Design review: an antibody Fv against a bacterial DUF1902 domain-containing protein

The target was a small DUF1902 domain-containing protein from bacteria, and the binder was an antibody Fv made of a VH and a VL domain. Every structure and every binding outcome described here was computed, not measured, so whether any of these designs really binds is unknown. Residues are numbered sequentially along each chain as shown, not by an antibody numbering scheme.

Target sequence: MPARKTIHVKAIWDDEAKVWVAESDDVPGLITEANAWDRLMEKLRVLIPELLEANEILKQAGLPKQF

Starting design: VH: QVQLQESGPGLVKPSETLSLTCTVSGGSVSSDDYYWGWIRQPPGKGLEWIGSIYSSGRTNYNPSLKSRVTISVDTSKNQFSLKMNSMTAADTAVYYCARGQTFRSRLGAYAYLGAFGYWGQGTLVTVSS VL: QSALTQPPSVSGAPGQRVAISCTGSSANIGAGRLVHWYQQLPRTAPKLLIYGNNKRASGVPDRFSGSQSGTSASLVITGLQPEDEADYFCQSYDSSLGATVFGTGTKVTVL

Predicted complex (target, then binder):
Amino acid sequence: MPARKTIHVKAIWDDEAKVWVAESDDVPGLITEANAWDRLMEKLRVLIPELLEANEILKQAGLPKQF
Amino acid sequence: QVQLQESGPGLVKPSETLSLTCTVSGGSVSSDDYYWGWIRQPPGKGLEWIGSIYSSGRTNYNPSLKSRVTISVDTSKNQFSLKMNSMTAADTAVYYCARGQTFRSRLGAYAYLGAFGYWGQGTLVTVSS
Amino acid sequence: QSALTQPPSVSGAPGQRVAISCTGSSANIGAGRLVHWYQQLPRTAPKLLIYGNNKRASGVPDRFSGSQSGTSASLVITGLQPEDEADYFCQSYDSSLGATVFGTGTKVTVL
Repeated sequence: MPARKTIHVKAIWDDEAKVWVAESDDVPGLITEANAWDRLMEKLRVLIPELLEANEILKQAGLPKQF
Repeated sequence: QVQLQESGPGLVKPSETLSLTCTVSGGSVSSDDYYWGWIRQPPGKGLEWIGSIYSSGRTNYNPSLKSRVTISVDTSKNQFSLKMNSMTAADTAVYYCARGQTFRSRLGAYAYLGAFGYWGQGTLVTVSS
Repeated sequence: QSALTQPPSVSGAPGQRVAISCTGSSANIGAGRLVHWYQQLPRTAPKLLIYGNNKRASGVPDRFSGSQSGTSASLVITGLQPEDEADYFCQSYDSSLGATVFGTGTKVTVL
């Protein structure tokens, strides 16, 4: 990962469902939710690196990662 | 393995409410790892996503249908359901229930990929006077 | 006015290569949203073929492959077989609609 690559995550509170919903245009496949901000941050910290690896965001990987 | 089966009436009169149920076997409808959807297909036409429901109970609906759609879960019966109000002839379609594909991290967190990996066989609903 | 447009039909002889395009916009595929592909054999439910742009679902032969570039995606079938005659649909998420969207569908005919 180039150090200059910024990853933007949008988090919105869904008041009807009482959850935070997170998604990102920079991390393909990232849609997740959690009932507390701290839990959402923990999920994001785990999911983002693995999704980027699986999606070959490093432009040259080429081969699909086994899920 | 997980299997899904739609059930409900095959004929609905105009202006009435459609009520369909999807029975899940070989898995749990309340699992935090999955999400569930309804998709329809008018005869001879393409697929239209109706909506999805997640383990939290959060729903997301097709904006064109949102005003008349409700998706819910009955954990005691291992089922999820679709209600669609104010049916018209344009709503005649095969209705499918489906389980959403997830990405599981090595540490057990899940993301909702948006794909549907398991589908029921579909049930035709005709709206006719 | 579908958010994802596919050619209505493509055809090929057995053994040939066919490609199916899925043209989106900056609100879906161009926003980095994943593309998934389904095969629908006559009178059956759709079956997931490709998910996450290029990953084959379990049991899908390696003659099926997917790719994404810019605002578009492509499903390629090499070594076309008679059993590949079916309808094919792409799917993505549209950020402006806040919704899952399916492509218009492509009928593949094996000559």

In the starting model, VH made most of the contacts. Its CDR-H3 loop lay against a target helix: Phe103 packed on target Leu47, Glu50 and Leu51, Leu107 on Val46, and Ala109 and Ala111 on Leu47. Arg106 formed salt bridges with target Glu50 and Glu53. Further along the loop, Tyr110 made a backbone hydrogen bond to target Thr32, while Tyr112 paired backbone to backbone with Ile31 and packed on Ile31, Thr32 and Glu33. From CDR-H2, Ser56 hydrogen-bonded to target Glu33, and Arg58 formed a salt bridge with the same residue while packing on Asp14, Ala17 and Val21. VL contributed less: Arg33 formed salt bridges with target Glu23 and Asp25, and Leu34 packed on Pro28 and Gly29. This design was the first parent, the design each mutant was built from and compared with.

The VL p.Gly32Tyr + p.Leu34Ser + p.Tyr51Val variant of the binder was predicted to lose affinity, by a large margin, and the parent stayed. In the parent, Gly32 only grazed target Asp25 and Pro28, Leu34 packed on Pro28 and Gly29, and Tyr51, a framework residue, had no steady contact. The model could not place the mutant reliably, so its new contacts are unknown. Swapping greasy Leu34 for small, polar Ser probably weakened the packing on Pro28, but the three edits cannot be separated.

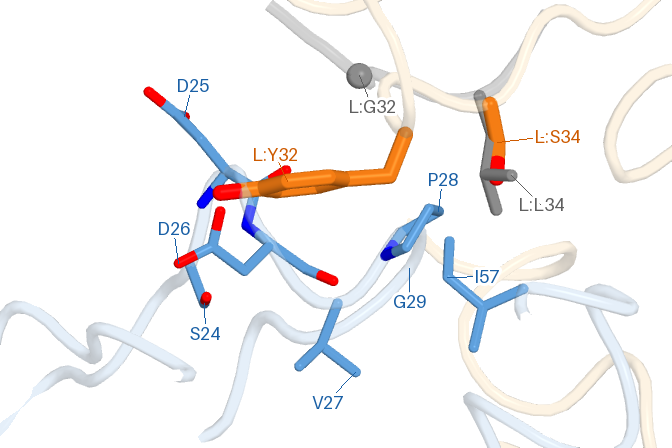
VL p.Gly32Tyr and p.Leu34Ser near target Asp25, Pro28 and Gly29, with the variant laid onto the parent's pose; old side chains are gray, new ones orange and target residues blue. These views use one predicted model apiece and draw its polar contacts as dashes; the discussion ignores those that don't recur across predictions.

The way I see it, VH p.Leu107Tyr + VH p.Tyr110His + VH p.Tyr112Leu + VL p.Arg33Ala was a predicted loss for binding, and a large one. The parent was kept. The edits touched Leu107's packing on target Val46, Tyr110's backbone bond to Thr32, Tyr112's broad contact with Ile31, Thr32 and Glu33, and Arg33's salt bridges with Glu23 and Asp25. No trustworthy placement came out for the mutant. Ala carries no charge, so losing the VL salt bridges is one likely contributor among four edits.

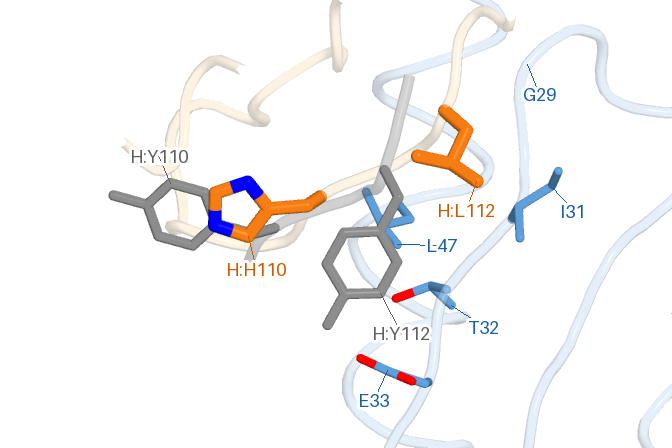
VH p.Tyr112Leu and p.Tyr110His beside target Ile31, Thr32, Glu33 and Leu47.

Mutant: VH p.Phe103Tyr + VL p.Arg33Glu + VL p.Tyr51Leu; predicted classification: strongly affinity-reducing. The parent again stood. Phe103 had packed on target Leu47, Glu50 and Leu51, Arg33 had bridged Glu23 and Asp25, and Tyr51 had touched nothing steadily. The mutant's pose was too uncertain to read. The plainest suspect is Glu33, which put a negative charge where the target already presents two, though its share was not isolated.

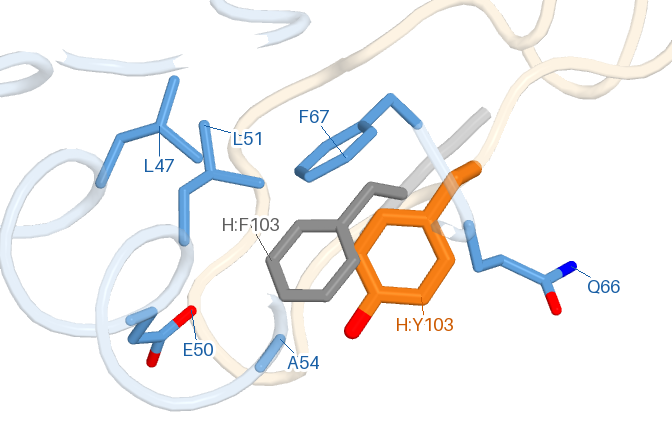
VH p.Phe103Tyr facing target Leu47, Glu50, Leu51, Ala54 and Phe67.

The VH p.Tyr34Asn + VH p.Arg106Asp + VH p.Leu107Gly + VL p.Arg33Lys variant of the binder was predicted to gain affinity, and it became the new parent. Residue 34 in CDR-H1 had no steady target contact before or after. At 106, Asp kept the backbone hydrogen bond to target Glu50 and still packed on it, but gave up the salt bridges with Glu50 and Glu53 and sat near Glu50 with like charge. Gly107 merely skimmed Val46 and Glu50, where Leu had packed on Val46. VL Lys33 held its salt bridge with Asp25, as expected of another positive residue. These contacts do not explain the gain, and the four edits share it.

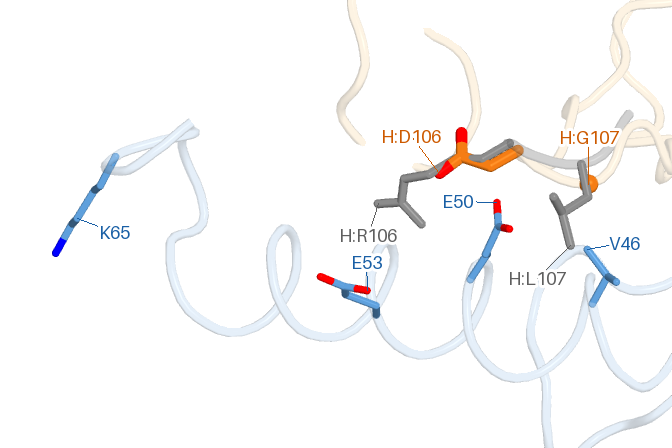
VH p.Arg106Asp and p.Leu107Gly near target Val46, Glu50, Glu53 and Lys65.

The way I see it, VH p.Tyr54His + VH p.Ser55Asp + VL p.Gly52Asp was a predicted loss for binding, again a large one, so the parent carried on. VH Tyr54 and Ser55, in CDR-H2, had each made slight contact with target Glu33; VL Gly52 had no steady contact. The mutant gave no dependable pose. Asp55 would bring a negative charge towards negative Glu33, a plausible but untested cause within this trio.

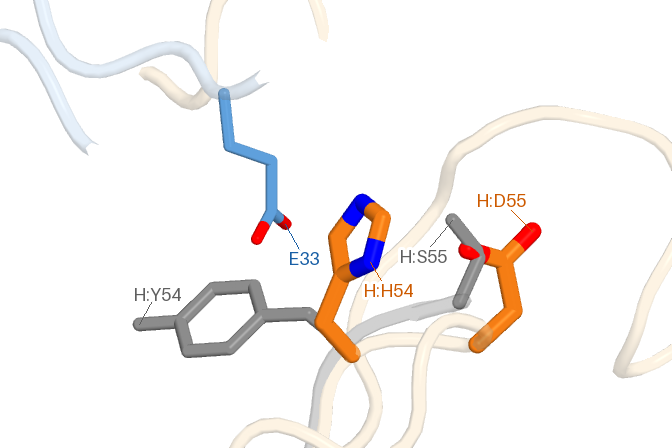
VH p.Tyr54His and p.Ser55Asp close to target Glu33.

Mutant: VH p.Tyr54Asp; predicted classification: strongly affinity-reducing. The parent was retained. This was a single edit, so the predicted loss belongs to it alone. Tyr54 had only brushed target Glu33, yet with Asp there the model no longer settled on a reliable placement. Putting a negative charge beside Glu33 in place of an aromatic ring is the likely fault.

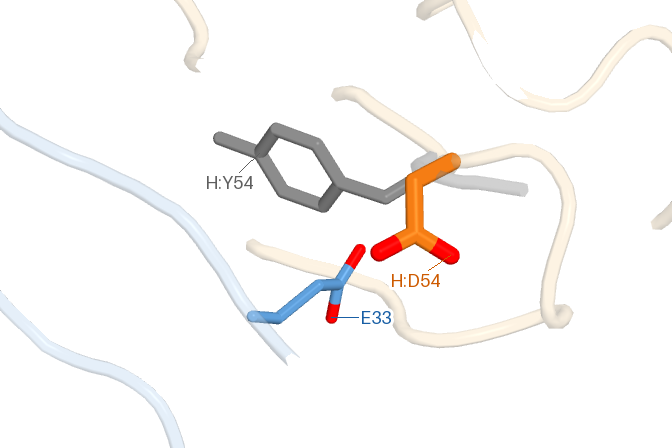
VH p.Tyr54Asp near target Glu33, with the variant laid onto the parent's pose.

The VH p.Gly117Asp variant of the binder was predicted to gain affinity, and it replaced the parent. Residue 117 sits late in CDR-H3 and had no steady contact with the target as Gly or as Asp. The gain can be assigned to this one edit, but the contacts at this position do not say how it arose.

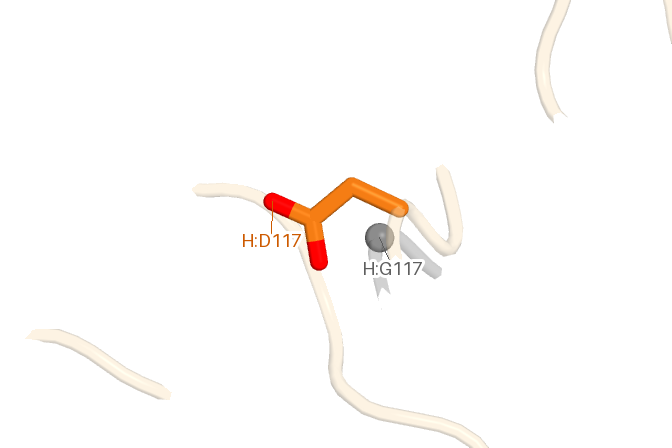
VH p.Gly117Asp, with no target residue close enough to be drawn.

The way I see it, VH p.Tyr112Arg + VL p.Lys33Thr + VL p.Tyr93Asn was a predicted loss for binding, and a large one. The parent stayed in place. There, Tyr112 paired with target Ile31, packed on Ile31, Thr32 and Glu33, and hydrogen-bonded to Glu33; Lys33 bridged Glu23 and Asp25; Tyr93 lightly met Glu23. The mutant settled in a different pose, where Arg112 and Asn93 had no steady contact and Thr33 packed on Pro28. Uncharged Thr could not replace the salt bridges of Lys, which may have helped loosen the original arrangement.

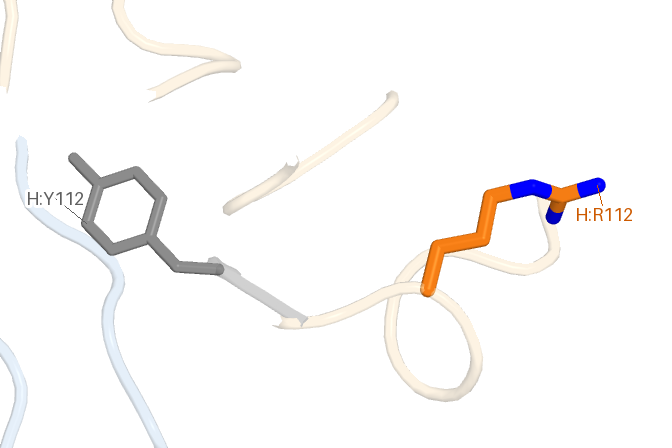
VH p.Tyr112Arg, with the old binder laid onto the new pose and no target residue close enough to be drawn.

Mutant: VH p.Arg58Ile + VH p.Gly107Tyr + VL p.Ala31Tyr + VL p.Gly32Leu; predicted classification: strongly affinity-reducing. Nothing was carried forward. Arg58 had bridged target Glu33 and packed on Asp14, Ala17 and Val21, whereas Gly107, Ala31 and Gly32 had made only marginal contacts. No firm pose emerged for the mutant. Ile cannot supply Arg's positive charge, so the lost salt bridge probably mattered, alongside three bulkier side chains whose effects are unresolved.

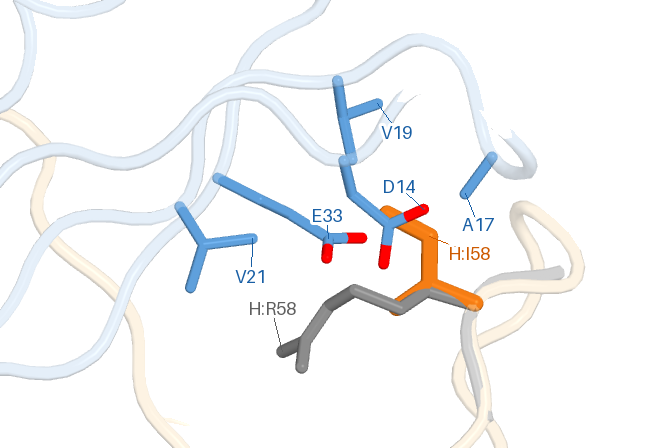
VH p.Arg58Ile near target Asp14, Ala17, Val21 and Glu33, with the variant laid onto the parent's pose.

The VH p.Tyr110Pro variant of the binder was predicted to lose affinity, heavily, and the parent was unchanged. Tyr110 met the target through a hydrogen bond from its own backbone to Thr32. As a lone edit, Pro was enough to leave the model without a dependable placement. Proline stiffens the backbone, which probably suited neither the loop nor that bond.

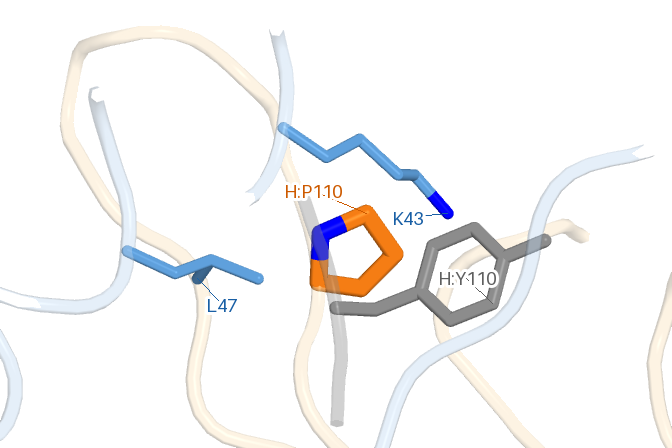
VH p.Tyr110Pro, with target Lys43 and Leu47 drawn.

The way I see it, VL p.Gly32Tyr was a predicted loss for binding, and a large one even on its own. The parent remained. Gly32 had lain close to target Asp25 and Pro28 with little real contact, and the Tyr mutant had no well-defined pose. The likeliest reading is that a large ring did not fit where Gly had left room.

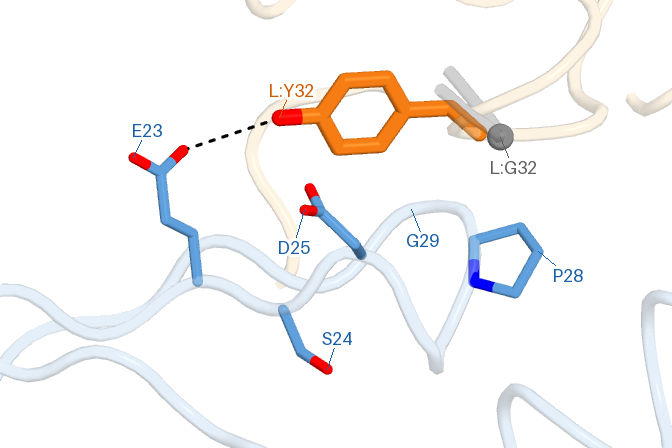
VL p.Gly32Tyr by target Glu23, Ser24, Asp25, Pro28 and Gly29.

Mutant: VH p.Ser55Met + VH p.Gly107Glu + VH p.Tyr112Trp; predicted classification: affinity-reducing, though less severely than most losses so far. The parent was kept. Met55 lost Ser's faint contact with target Glu33. Glu107 packed on Val46 and gained a salt bridge with Arg45, but lay near like-charged Glu42. Trp112 preserved the pairing with Ile31 and the packing on Ile31, Thr32 and Glu33, yet not the hydrogen bond to Glu33. Trp lacks Tyr's hydroxyl, which may account for part of the loss.

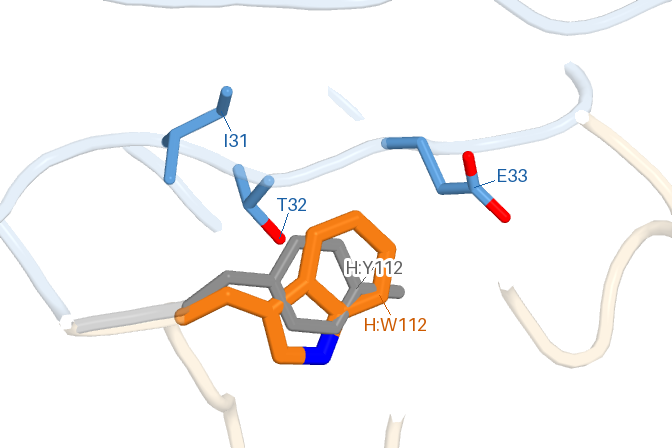
VH p.Tyr112Trp against target Ile31, Thr32 and Glu33.

The VH p.Tyr54Phe + VH p.Tyr110Leu + VL p.Tyr93Arg variant of the binder was predicted to gain affinity, and it became the parent. Phe54 touched target Glu33 as lightly as Tyr had, and Leu110 kept the backbone hydrogen bond to Thr32. The clearest change was in VL: Arg93 packed on Glu23 and Ile31 and formed a salt bridge with Glu23, while Lys33 added a side-chain hydrogen bond to the backbone of Ser24. A positive residue facing Glu23 is a sensible source of the gain, but the edits were not tested apart.

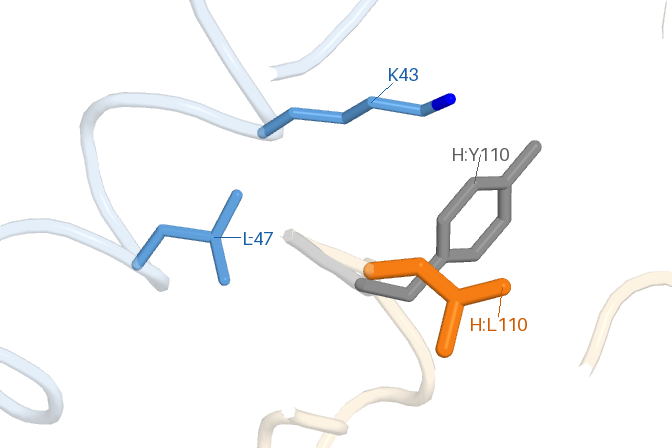
VH p.Tyr110Leu, with target Lys43 and Leu47 drawn.

The way I see it, VH p.Gly100Ala + VH p.Phe103His + VH p.Asp106Arg + VL p.Lys33Arg was a predicted loss for binding, by a wide margin. The parent held. Its Phe103 packed on target Leu47, Glu50, Leu51, Ala54, Lys65 and Phe67; His103 packed only on Leu51 and hydrogen-bonded to Glu50. Arg106 gained a salt bridge with Glu50 but lost Asp's with Lys65. Arg33 kept its bridges to Glu23 and Asp25 but not the bond to Ser24, and residue 100 touched nothing steadily. Trading a greasy ring for a more polar one probably cost the most visible packing.

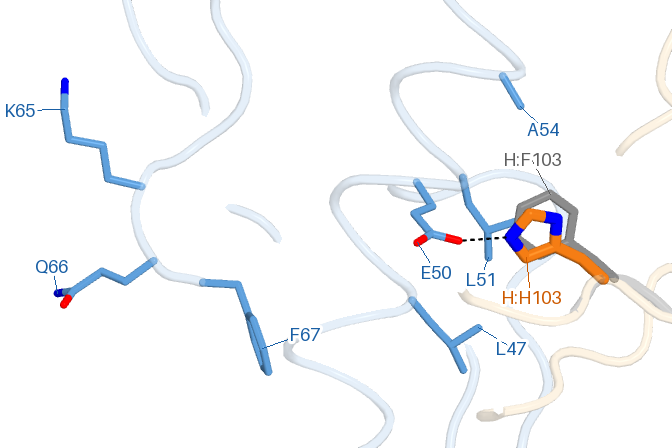
VH p.Phe103His among target Leu47, Glu50, Leu51, Ala54, Lys65 and Phe67.

Mutant: VH p.Ser56Pro + VH p.Arg58Phe + VH p.Phe103Ile + VL p.Leu34Asn; predicted classification: strongly affinity-reducing. The parent was not replaced. All four positions were in use: Ser56 and Arg58 on target Glu33, Phe103 on the helix and Phe67, and Leu34 on Pro28 and Gly29. The mutant's placement was unreliable. Phe58 could not keep Arg's salt bridge, one probable cause among several.

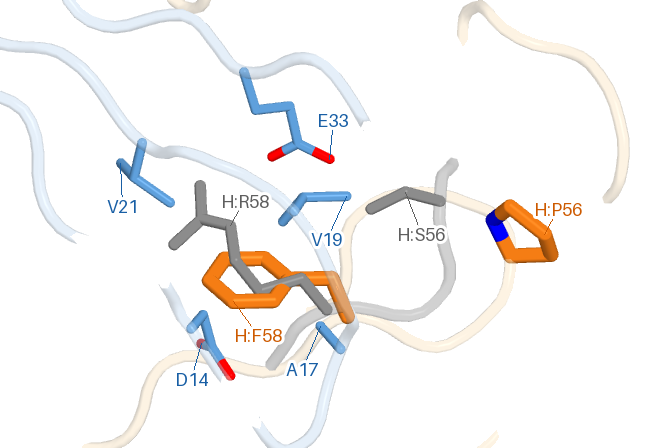
VH p.Arg58Phe and p.Ser56Pro near target Asp14, Ala17, Val21 and Glu33, with the variant laid onto the parent's pose.

The VH p.Arg58Leu + VH p.Ser105Met + VH p.Ala109Phe + VH p.Tyr112Trp variant of the binder was predicted to lose affinity, by a large margin, and the parent stood. Arg58 had its usual bridge to target Glu33, Ser105 made fleeting contacts around Val46 and Glu50, Ala109 packed on Lys43 and Leu47, and Tyr112 held the Ile31 to Glu33 strand. The model reached no secure pose. Leu58 again removed a positive charge facing Glu33, a likely but unisolated contributor.

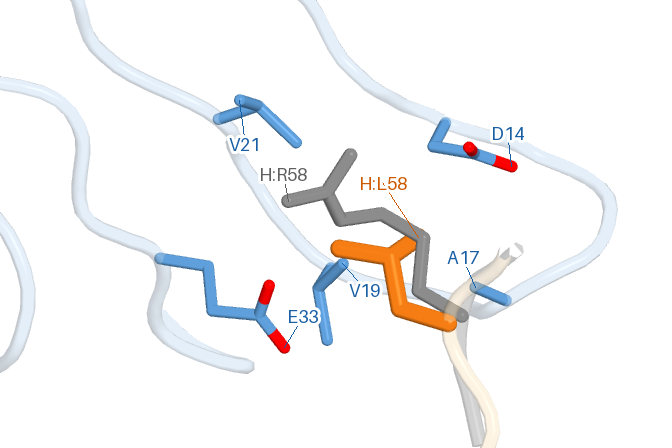
VH p.Arg58Leu near target Asp14, Ala17, Val21 and Glu33, with the variant laid onto the parent's pose.

The best design was therefore the mutant carrying VH p.Tyr54Phe + VH p.Tyr110Leu + VL p.Tyr93Arg on top of the earlier accepted edits. It was predicted to bind far better than the starting design, with a confidently modelled interface.

Final design: VH: QVQLQESGPGLVKPSETLSLTCTVSGGSVSSDDNYWGWIRQPPGKGLEWIGSIFSSGRTNYNPSLKSRVTISVDTSKNQFSLKMNSMTAADTAVYYCARGQTFRSDGGALAYLGAFDYWGQGTLVTVSS VL: QSALTQPPSVSGAPGQRVAISCTGSSANIGAGKLVHWYQQLPRTAPKLLIYGNNKRASGVPDRFSGSQSGTSASLVITGLQPEDEADYFCQSRDSSLGATVFGTGTKVTVL

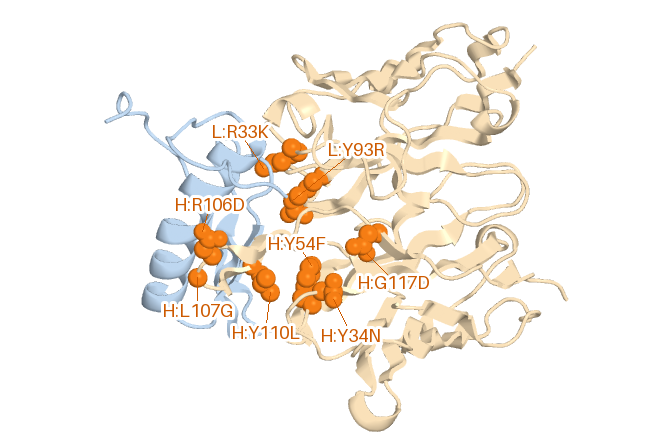
The whole final complex, with the target pale blue, the binder pale orange and the side chains that differ from the start shown as orange spheres.

Taken together, the predictions favor a binder that answers this target's acidic patches with positive charge and its greasy helix face with a compact, mostly nonpolar CDR-H3. On VL, position 33 should stay positive: Ala, Glu and Thr all appeared in losing mutants, and Lys in every accepted design, although a return to Arg also came in a losing group. Arg at VL 93 is favored opposite target Glu23. VH Arg58 should be kept for Glu33, since Ile, Phe and Leu all sat in heavily losing combinations.

VH Phe103 is best left as Phe against Leu47, Leu51 and Phe67, and VH Tyr112 as Tyr along Ile31 to Glu33; every substitute tried at either came with a predicted loss, always in company. VL Leu34 looks worth keeping on Pro28 and Gly29, with the same reservation. VH 110 tolerated Leu, which kept the backbone bond to Thr32, but not Pro. VH 54 accepted Phe, while Asp there should be avoided near Glu33. VL Gly32 should stay small, as Tyr alone was costly. At VH 107, Gly is the safer choice, since Tyr and Glu came only with losses. Asp at VH 117 helped by itself, and Asp at VH 106 was part of a gain, later bridging Lys65, but the contacts fully explain neither.